Reading a minibinder's interface with a carboxylesterase

The target is a pimeloyl-ACP methyl ester carboxylesterase from Actinomycetota, possibly one domain of it: MIGSGLPGHPWPDEMLAQARERVHSSVPADRLARYRDGTARHVDPADVLAMARAHTLWQVAGPDRGRADLADEVWEAAVEMCRLVFHRMWTGPRATERHLDPPAARRLSEIAVPALVVNGRSDVPGIQAVSGLLAEGIAGARRLDLPRTGHLAPLERPSEVTGALTTFLKSTM

The starting binder has 63 residues: MKPVLVVLNGFSFNDFSDEEAKEFFRKLVEFFLKNIKDEDDRKLLKKFFEYSLENSDSFFFFF

Predicted complex (target, then binder):
């Protein structure tokens, strides 16, 4: 999550509070701090899995949905993807963010290619707001809002996403 | 193929090296393509994703 989204557009305080309460709390604070600053000698796989499951509930099911709203195959794939991301973040080299000057949020009008923005209506509201900024800031951008869909639309709604992508690509040929 | 931008909500790859991000992108694409029934659609999207891997300035995917 940190480093995701639109550089130059800060996440709302409410979203950050929700992440702390729903996701970061799945690992004791002292261990999480050491994972994040790279001083942990070992990363416990159970901690990685716990955070991956909590993150999946929060973003992929969405703050107003739960485990039962995701098909088992979607849940399992989403948790595995989150697990790989957290494992990499805590065991891999520390990444240094590169920042544009001015940041991307202030440069959307420079995007001159055709654009399609896909947004899940069950995703975290702060993330949905970024989709809105992209769709409004990029000239001529097309927007698709998918009901009953969280963060990973291609996994949850593959037929709808395939249709939107193929239509969009054919219209740009 | 003309360059385009497609934004799908997903995970940030900003914390990964370029090669790590490409490997995760390949895995996500492979998973998605398996769920596409229509062969012509699958071929079109496969070409699109392969082009995206070769030209990172053209696409952003957030899964």
């Amino acid at each position: 999550m940190i480093g995701s989204g639109l550089p130059g557009h800060p996440w709302p305080d409410e979203m950050l509070a929700q992440a702390r309460e729903r996701v970061h709390s799945s690992v004791p604070a002292d261990r999480l701090a050491r994972y994040r600053d790279g001083t942990a000698r070992h990363v416990d796989p159970a901690d990685v899995l716990a955070m991956a499951r909590a993150h999946t509930l929060w973003q992929v099911a969405g703050p107003d949905r739960g485990r039962a709203d995701l098909a088992d195959e979607v849940w399992e794939a989403a948790v595995e993807m989150c697990r790989l991301v957290f494992h990499r973040m805590w065991t891999g080299p520390r990444a240094t963010e590169r920042h544009l000057d001015p940041p991307a949020a202030r440069r959307l009008s420079e995007i001159a290619v055709p654009a399609l923005v896909v947004n899940g209506r069950s995703d975290v509201p702060g993330i949905q707001a970024v989709s809105g900024l992209l769709a409004e800031g990029i000239a001529g951008a097309r927007r698709l809002d998918l009901p009953r869909t969280g963060h990973l639309a291609p996994l949850e709604r593959p037929s709808e996403v395939t249709g939107a992508l193929t239509t969009f690509l054919k219209s740009t040929m | 193929m003309k360059p385009v931008l497609v934004v799908l909500n997903g995970f940030s790859f900003n914390d990964f090296s370029d090669e790590e991000a490409k490997e995760f992108f390949r895995k996500l694409v492979e998973f998605f393509l398996k769920n596409i029934k229509d062969e012509d659609d699958r071929k079109l999207l496969k070409k699109f994703f392969e082009y995206s891997l070769e030209n990172s300035d053209s696409f952003f995917f957030f899964f």

In the starting model, the binder's strand pairs with the target's strand at Leu116 to Val118. The following loop reaches target His151 and Arg88, while two binder helices rest against target helices around Met81 and Leu165. Every structure and binding outcome here is a prediction, with no experimental measurement behind it. Substitutions always refer to the binder, and each mutant is made from and compared with the current lead, initially the starting design.

1. Suppose p.Leu44Met + p.Phe49Leu leaves predicted binding about equal. True or false? False; the mutant is predicted to bind worse. In the binder's second helix, Met44 keeps leucine's contacts with target Thr166 and Lys170, while position 49 loses a faint touch on target Leu165. Binder Asp41 and Leu45 also leave target Thr162, but neither substitution can be singled out.

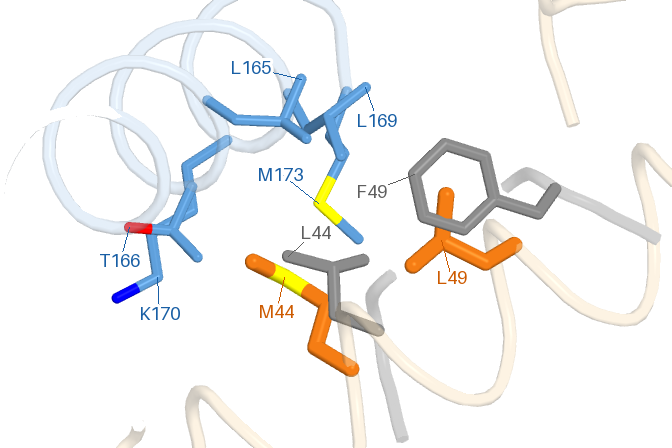
p.Leu44Met + p.Phe49Leu near target Leu165, Thr166 and Lys170, with old side chains gray, new ones orange and target residues blue. Throughout, dashed lines are the polar contacts of just the one model drawn; only those that persist from model to model count as bonds in the text.

2. Does p.Leu8Asn + p.Phe11Leu weaken binding? No, predicted binding looks unaffected. The binder shifts, and polar Asn8 gives up leucine's packing against target Val118 and Pro154. Its loop neighbour Leu11 keeps target Cys82 and Val85, trading Met81 and Leu152 for His55 and Phe86, which may compensate.

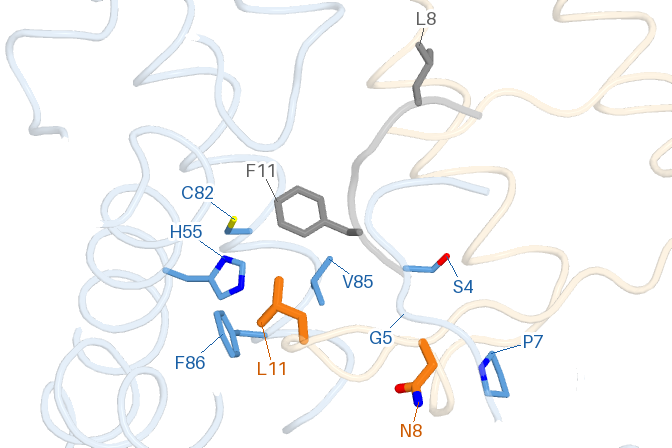
p.Leu8Asn + p.Phe11Leu near target Ser4, Cys82, Val85 and Phe86, with the old binder laid onto the new pose.

3. Is the binder improved by p.Ser12Thr + p.Leu45Lys? It appears not; predicted binding worsens sharply. No reliable bound arrangement emerges. Previously, binder Ser12 touched target Gly3 and Ser4, and binder Leu45 lay against target Thr162, Leu165 and Thr166. Burying a charge there is plausibly costly, though Thr12 may contribute.

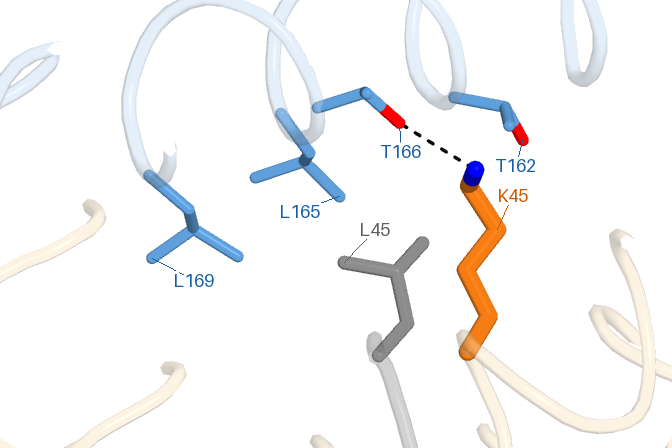
p.Leu45Lys with target Thr162, Leu165, Thr166 and Leu169.

4. True or false: p.Leu44Met + p.Leu45Met would boost affinity. False; computed affinity goes down. Both methionines reach target Leu169, and Met44 adds target Met173, but position 45 loses target Thr162. Longer, more flexible side chains may touch more while fitting less snugly.

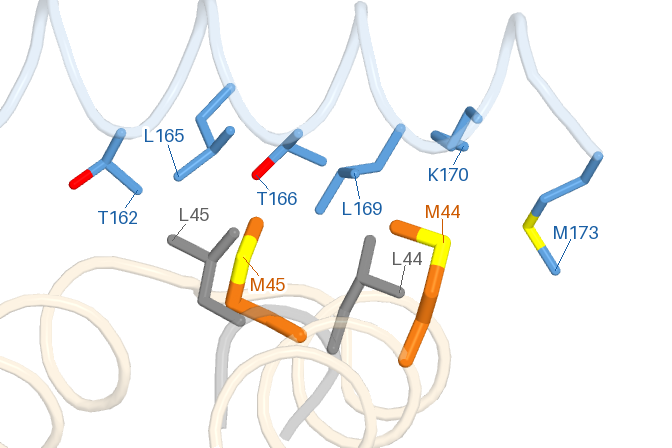
p.Leu44Met + p.Leu45Met beside target Thr162, Thr166, Leu169 and Met173.

5. What affinity change is expected for p.Val7Leu + p.Phe16Asp? None to speak of. In the binder's strand, Leu7 preserves valine's backbone hydrogen bonds to target Leu116 and Val118 and its packing against Val117 and Leu134. Asp16 abandons the ring's contacts with target Val85 and Arg88, suggesting that this loop position is not essential.

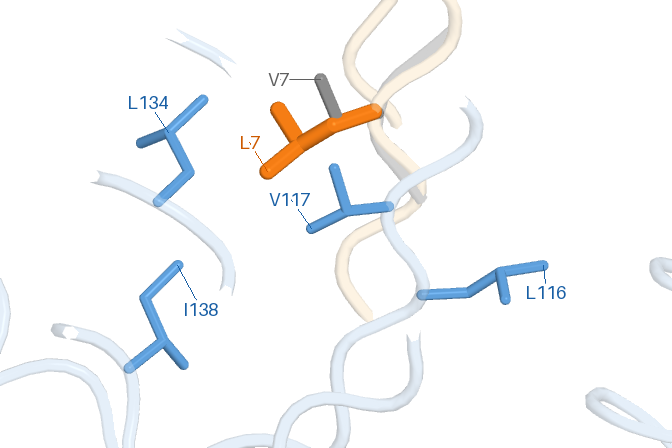
p.Val7Leu beside target Leu116, Val117 and Leu134.

6. The p.Phe32Gln mutant and the current lead bind about equally: true or false? False; the mutant is modelled to bind worse. From the binder's first helix, Phe32 covers target Pro154, Pro158, Val161, Thr162 and Leu165. Glutamine keeps the prolines and hydrogen-bonds to Thr162, but loses Val161 and Leu165. One polar bond apparently cannot replace that hydrophobic cover.

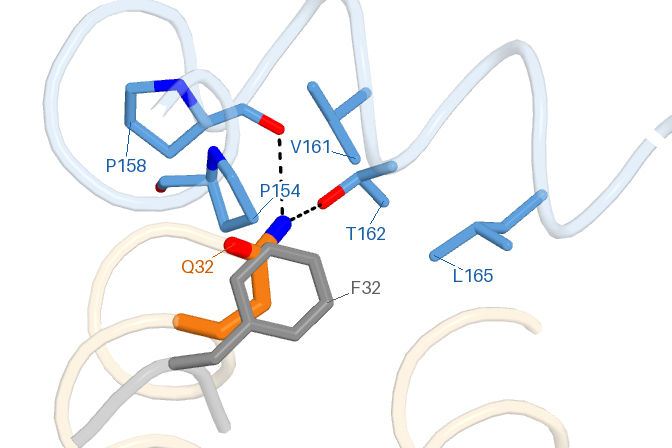
p.Phe32Gln among target Pro154, Pro158, Val161, Thr162 and Leu165.

7. Does p.Asp15His weaken binding? No, it strengthens predicted binding. Binder Asp15 makes a backbone hydrogen bond to target Arg88, whereas histidine lies against Arg88, Met89 and Ala95. A ring seems to suit this partly nonpolar surface better than a short carboxylate, despite the arginine's positive charge. This mutant becomes the current lead.

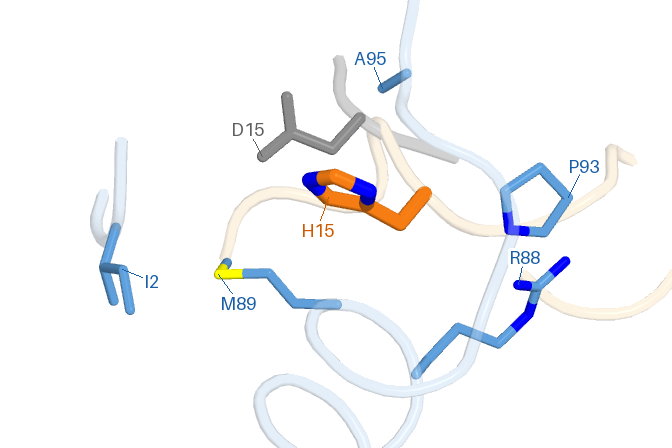
p.Asp15His beside target Arg88, Met89 and Ala95.

8. Do p.Val4Phe + p.Asn9Leu improve the binder? It appears not; predicted binding worsens. Flanking the binder's strand, Phe4 keeps target Phe168 and exchanges Thr172 for Leu169, while Leu9 adds target Val118 and Asn119 to His151. These contacts do not readily explain the decline.

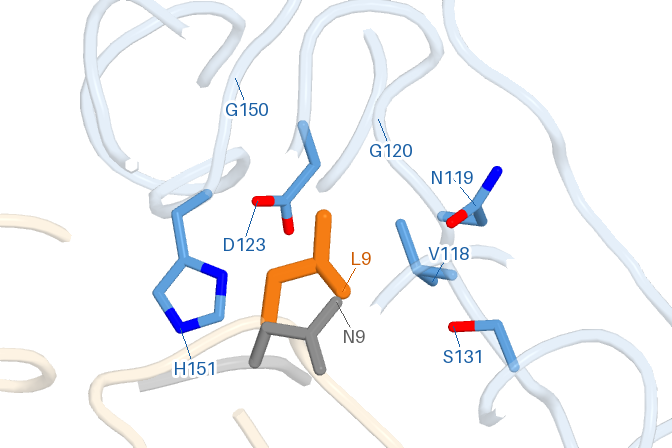
p.Asn9Leu near target Val118, Asn119 and His151.

9. True or false: p.Leu5Trp + p.His15Leu would raise affinity. False; predicted affinity falls steeply. Trp5 preserves the strand pairing and adds target Ile138 to Ile111 and Ala115, but Leu15 only grazes target Arg88 and Met89. Binder Phe11 also loses target Met81 and Cys82. Bulk on the strand, loss of the histidine, or both may unsettle the loop.

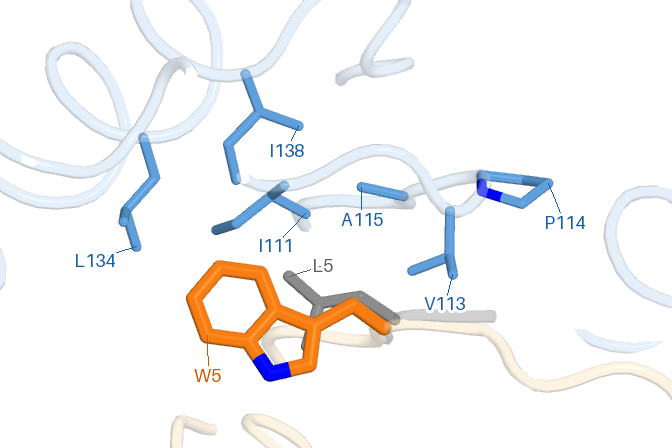
p.Leu5Trp among target Ile111, Ala115 and Ile138.

10. How is p.Asn35Lys expected to change affinity? It brings a predicted increase. At the end of the binder's first helix, lysine keeps asparagine's contact with target Pro158 and takes over a salt bridge to target Glu73 from binder Lys34. Position 35 may be better placed to combine packing with charge pairing. The current lead now carries Lys35 too.

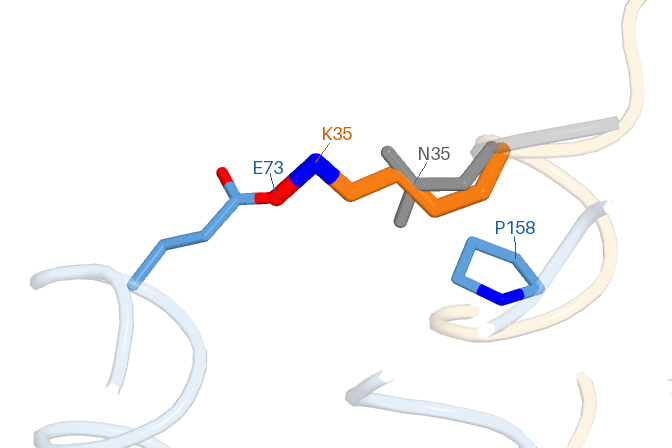
p.Asn35Lys with target Glu73 and Pro158.

11. Suppose p.Leu45Glu + p.Phe63Leu leaves affinity about equal. True or false? False; the mutant is predicted to bind far worse. Glu45 hydrogen-bonds to target Thr166 but places a charge against Leu165, as lysine might have done. At the binder's tail, Leu63 loses the ring's packing on target Gly5, Leu6 and Leu134. Either change could be costly.

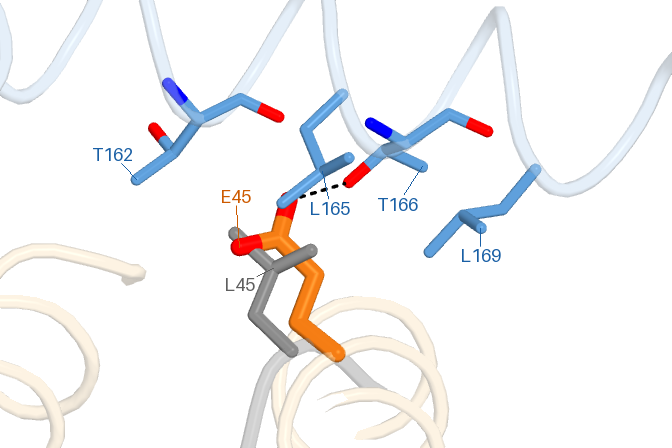
p.Leu45Glu against target Thr162, Leu165 and Thr166.

12. Does p.Asn9Asp + p.Leu44Pro weaken binding? Yes, severely, according to the prediction. Asp9 still touches target His151 but sits near the like charge of target Asp123. Pro44 loses target Thr166 and Lys170 and, lacking a backbone NH, may distort the binder's second helix. Their separate costs are unknown.

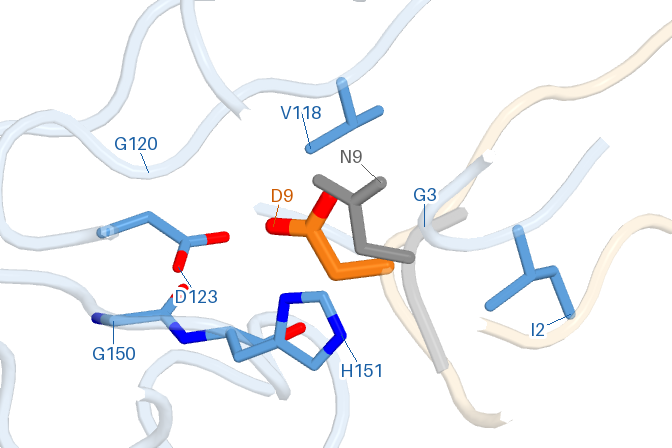
p.Asn9Asp near target Asp123 and His151.

13. Is the binder improved by p.Val7Pro? It appears not; computed binding worsens. Position 7 loses its hydrogen bonds to target Leu116 and Val118 and its packing on Val117 and Leu134, and the binder shifts. Proline cannot donate a backbone hydrogen bond, which probably disrupts the strand pairing that leucine preserved.

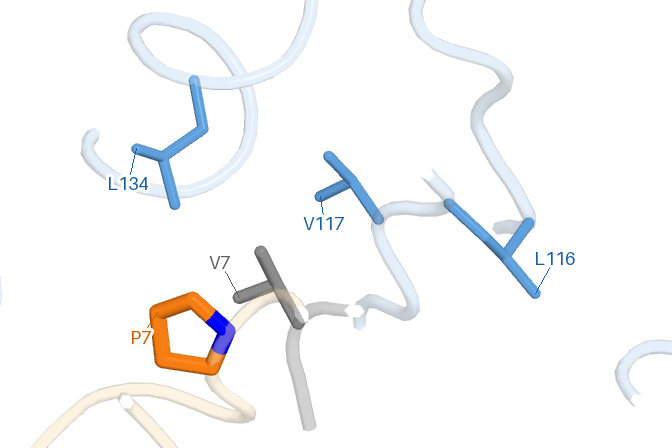
p.Val7Pro with target Leu116, Val117 and Leu134.

14. True or false: p.Ser12Asp + p.Leu28Tyr would boost affinity. True, predicted affinity goes up. In the binder's first helix, Leu28 reaches only target Met81, while tyrosine also covers Leu152, Pro154 and Leu155. Asp12 merely brushes the area around target Gly3, where serine packed. Filling the hydrophobic patch is the likelier explanation, though it is not tested alone. Both substitutions join the current lead.

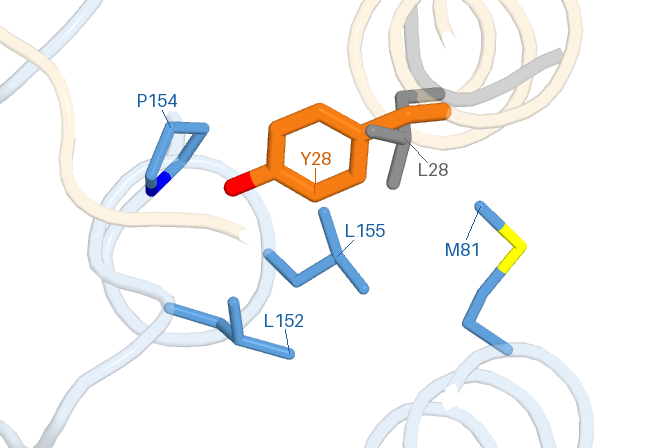
p.Leu28Tyr among target Met81, Leu152, Pro154 and Leu155.

15. What affinity change is expected for p.Leu44Met + p.Phe60Leu? Essentially none. Met44 adds target Leu169 to Thr166 and Lys170, and the binder's tail loses only a glancing contact with target Met1. Methionine seems tolerable at 44, hinting that its partner substitutions caused the declines in mutants 1 and 4, although the lead has since changed.

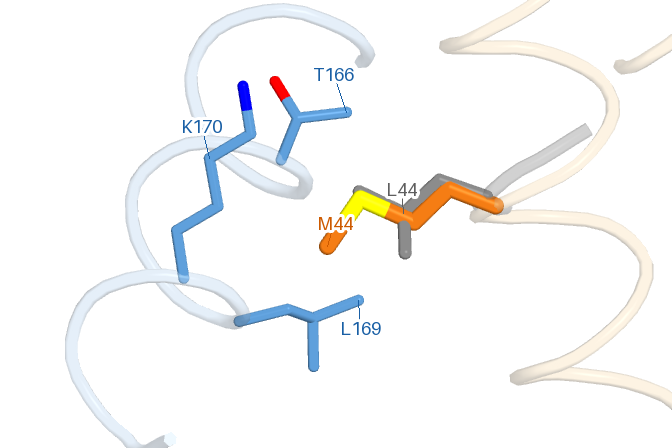
p.Leu44Met beside target Thr166, Leu169 and Lys170.

16. The p.Met1Phe + p.Phe13Thr mutant binds about as well as the current lead: true or false? False; it is predicted to bind better. Binder position 1 has no lasting target contact before or after, and Thr13 gives up phenylalanine's packing on target Ile2. The contacts leave the gain unexplained. Both substitutions are carried forward.

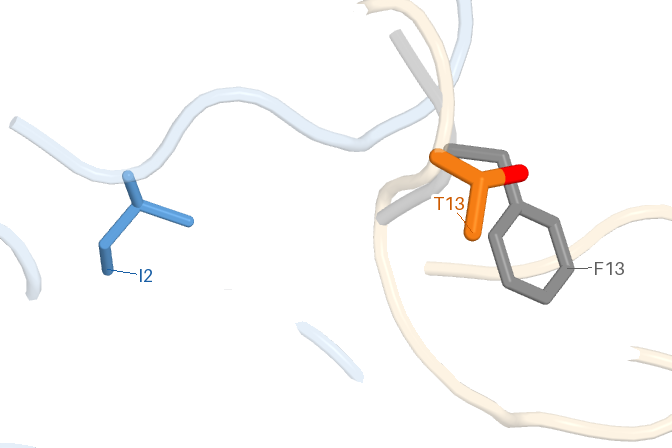
p.Phe13Thr with target Ile2.

17. Does p.Asn14Ser weaken binding? No, modelled binding looks unchanged. In the binder's loop, asparagine skims target Gly3, Ala95 and Glu97, and serine skims Ser4 and Ala95. Either small polar residue seems adequate at this fringe.

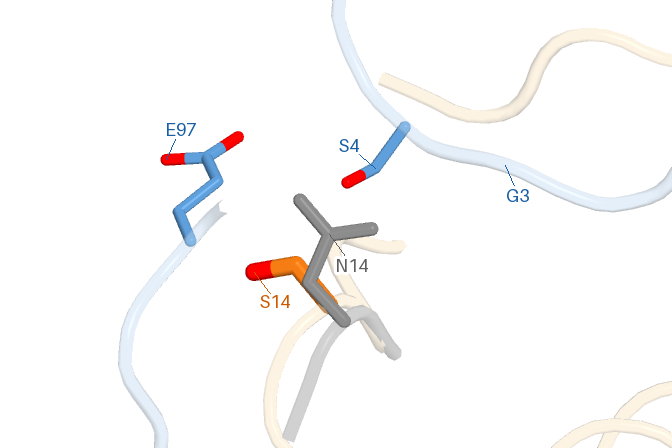
p.Asn14Ser near target Gly3, Ser4 and Glu97.

18. Do p.Asp18Lys + p.Asp57Gly improve the binder? It appears not; predicted binding stays level. Neither position, in the binder's first helix and tail respectively, holds a target contact before or after, so their charges probably matter little here.

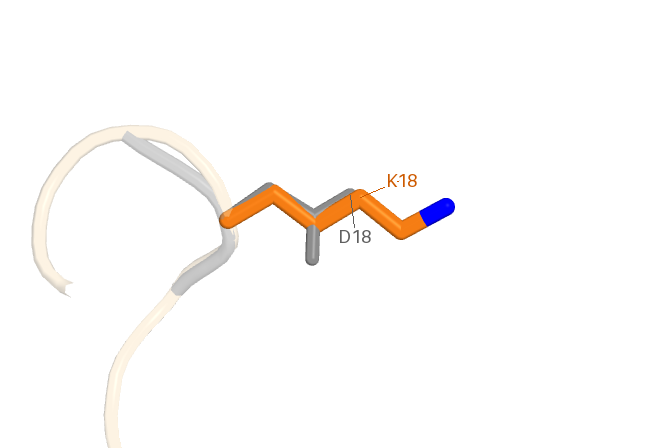
p.Asp18Lys, with no target residue close enough to be drawn.

19. True or false: p.Val7Glu + p.Glu20Leu would boost affinity. False; expected affinity goes down. Glu7 keeps the strand's hydrogen bonds but sets a charge against hydrophobic target Val117 and Leu134. In the binder's first helix, Leu20 still touches target Arg88 but cannot form glutamate's salt bridge. Either mismatch could account for the loss.

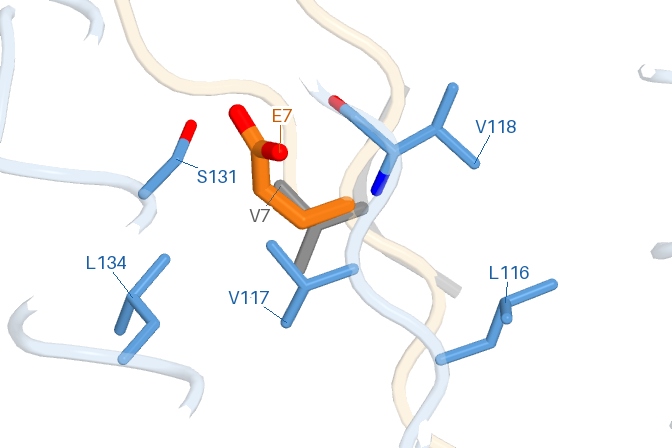
p.Val7Glu beside target Leu116, Val117, Val118 and Leu134.

The best design overall is mutant 16, carrying p.Met1Phe + p.Ser12Asp + p.Phe13Thr + p.Asp15His + p.Leu28Tyr + p.Asn35Lys. It has a confidently modelled interface and is predicted to bind far better than the start: FKPVLVVLNGFDTNHFSDEEAKEFFRKYVEFFLKKIKDEDDRKLLKKFFEYSLENSDSFFFFF

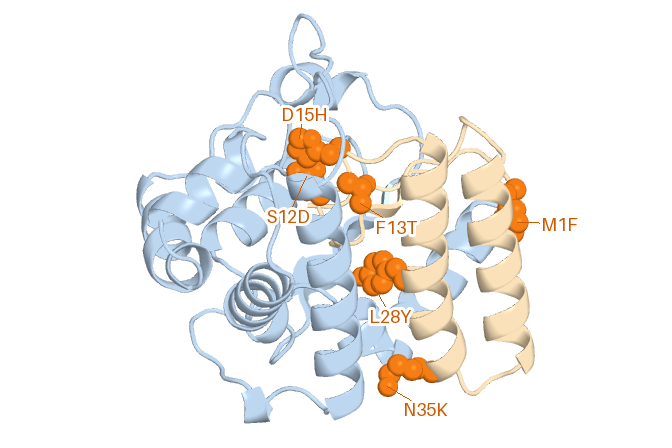
The final complex, with the target pale blue, the binder pale orange and side chains that differ from the start as orange spheres.

The predictions favor a binder strand that pairs with target Pro114 to Val118, with moderately sized hydrophobic side chains at binder positions 5 and 7. They favor Phe32 over target Val161 and Leu165, and Leu45 against target Thr162, Leu165 and Thr166. On evidence from paired substitutions, they also favor Tyr28 spanning target Met81, Leu152 and Leu155. Around this hydrophobic centre, they support binder His15 beside target Arg88 and Met89, Lys35 paired with target Glu73 and, less certainly, Glu20 paired with target Arg88.

They disfavor proline at binder position 7 and glutamine at 32. Judging from double mutants, charges at 7 or 45, an acid at 9 near target Asp123, tryptophan at 5 and proline at 44 are also best avoided. Across these models, matching a side chain's shape and polarity to its patch seems to matter more than simply touching more of the target.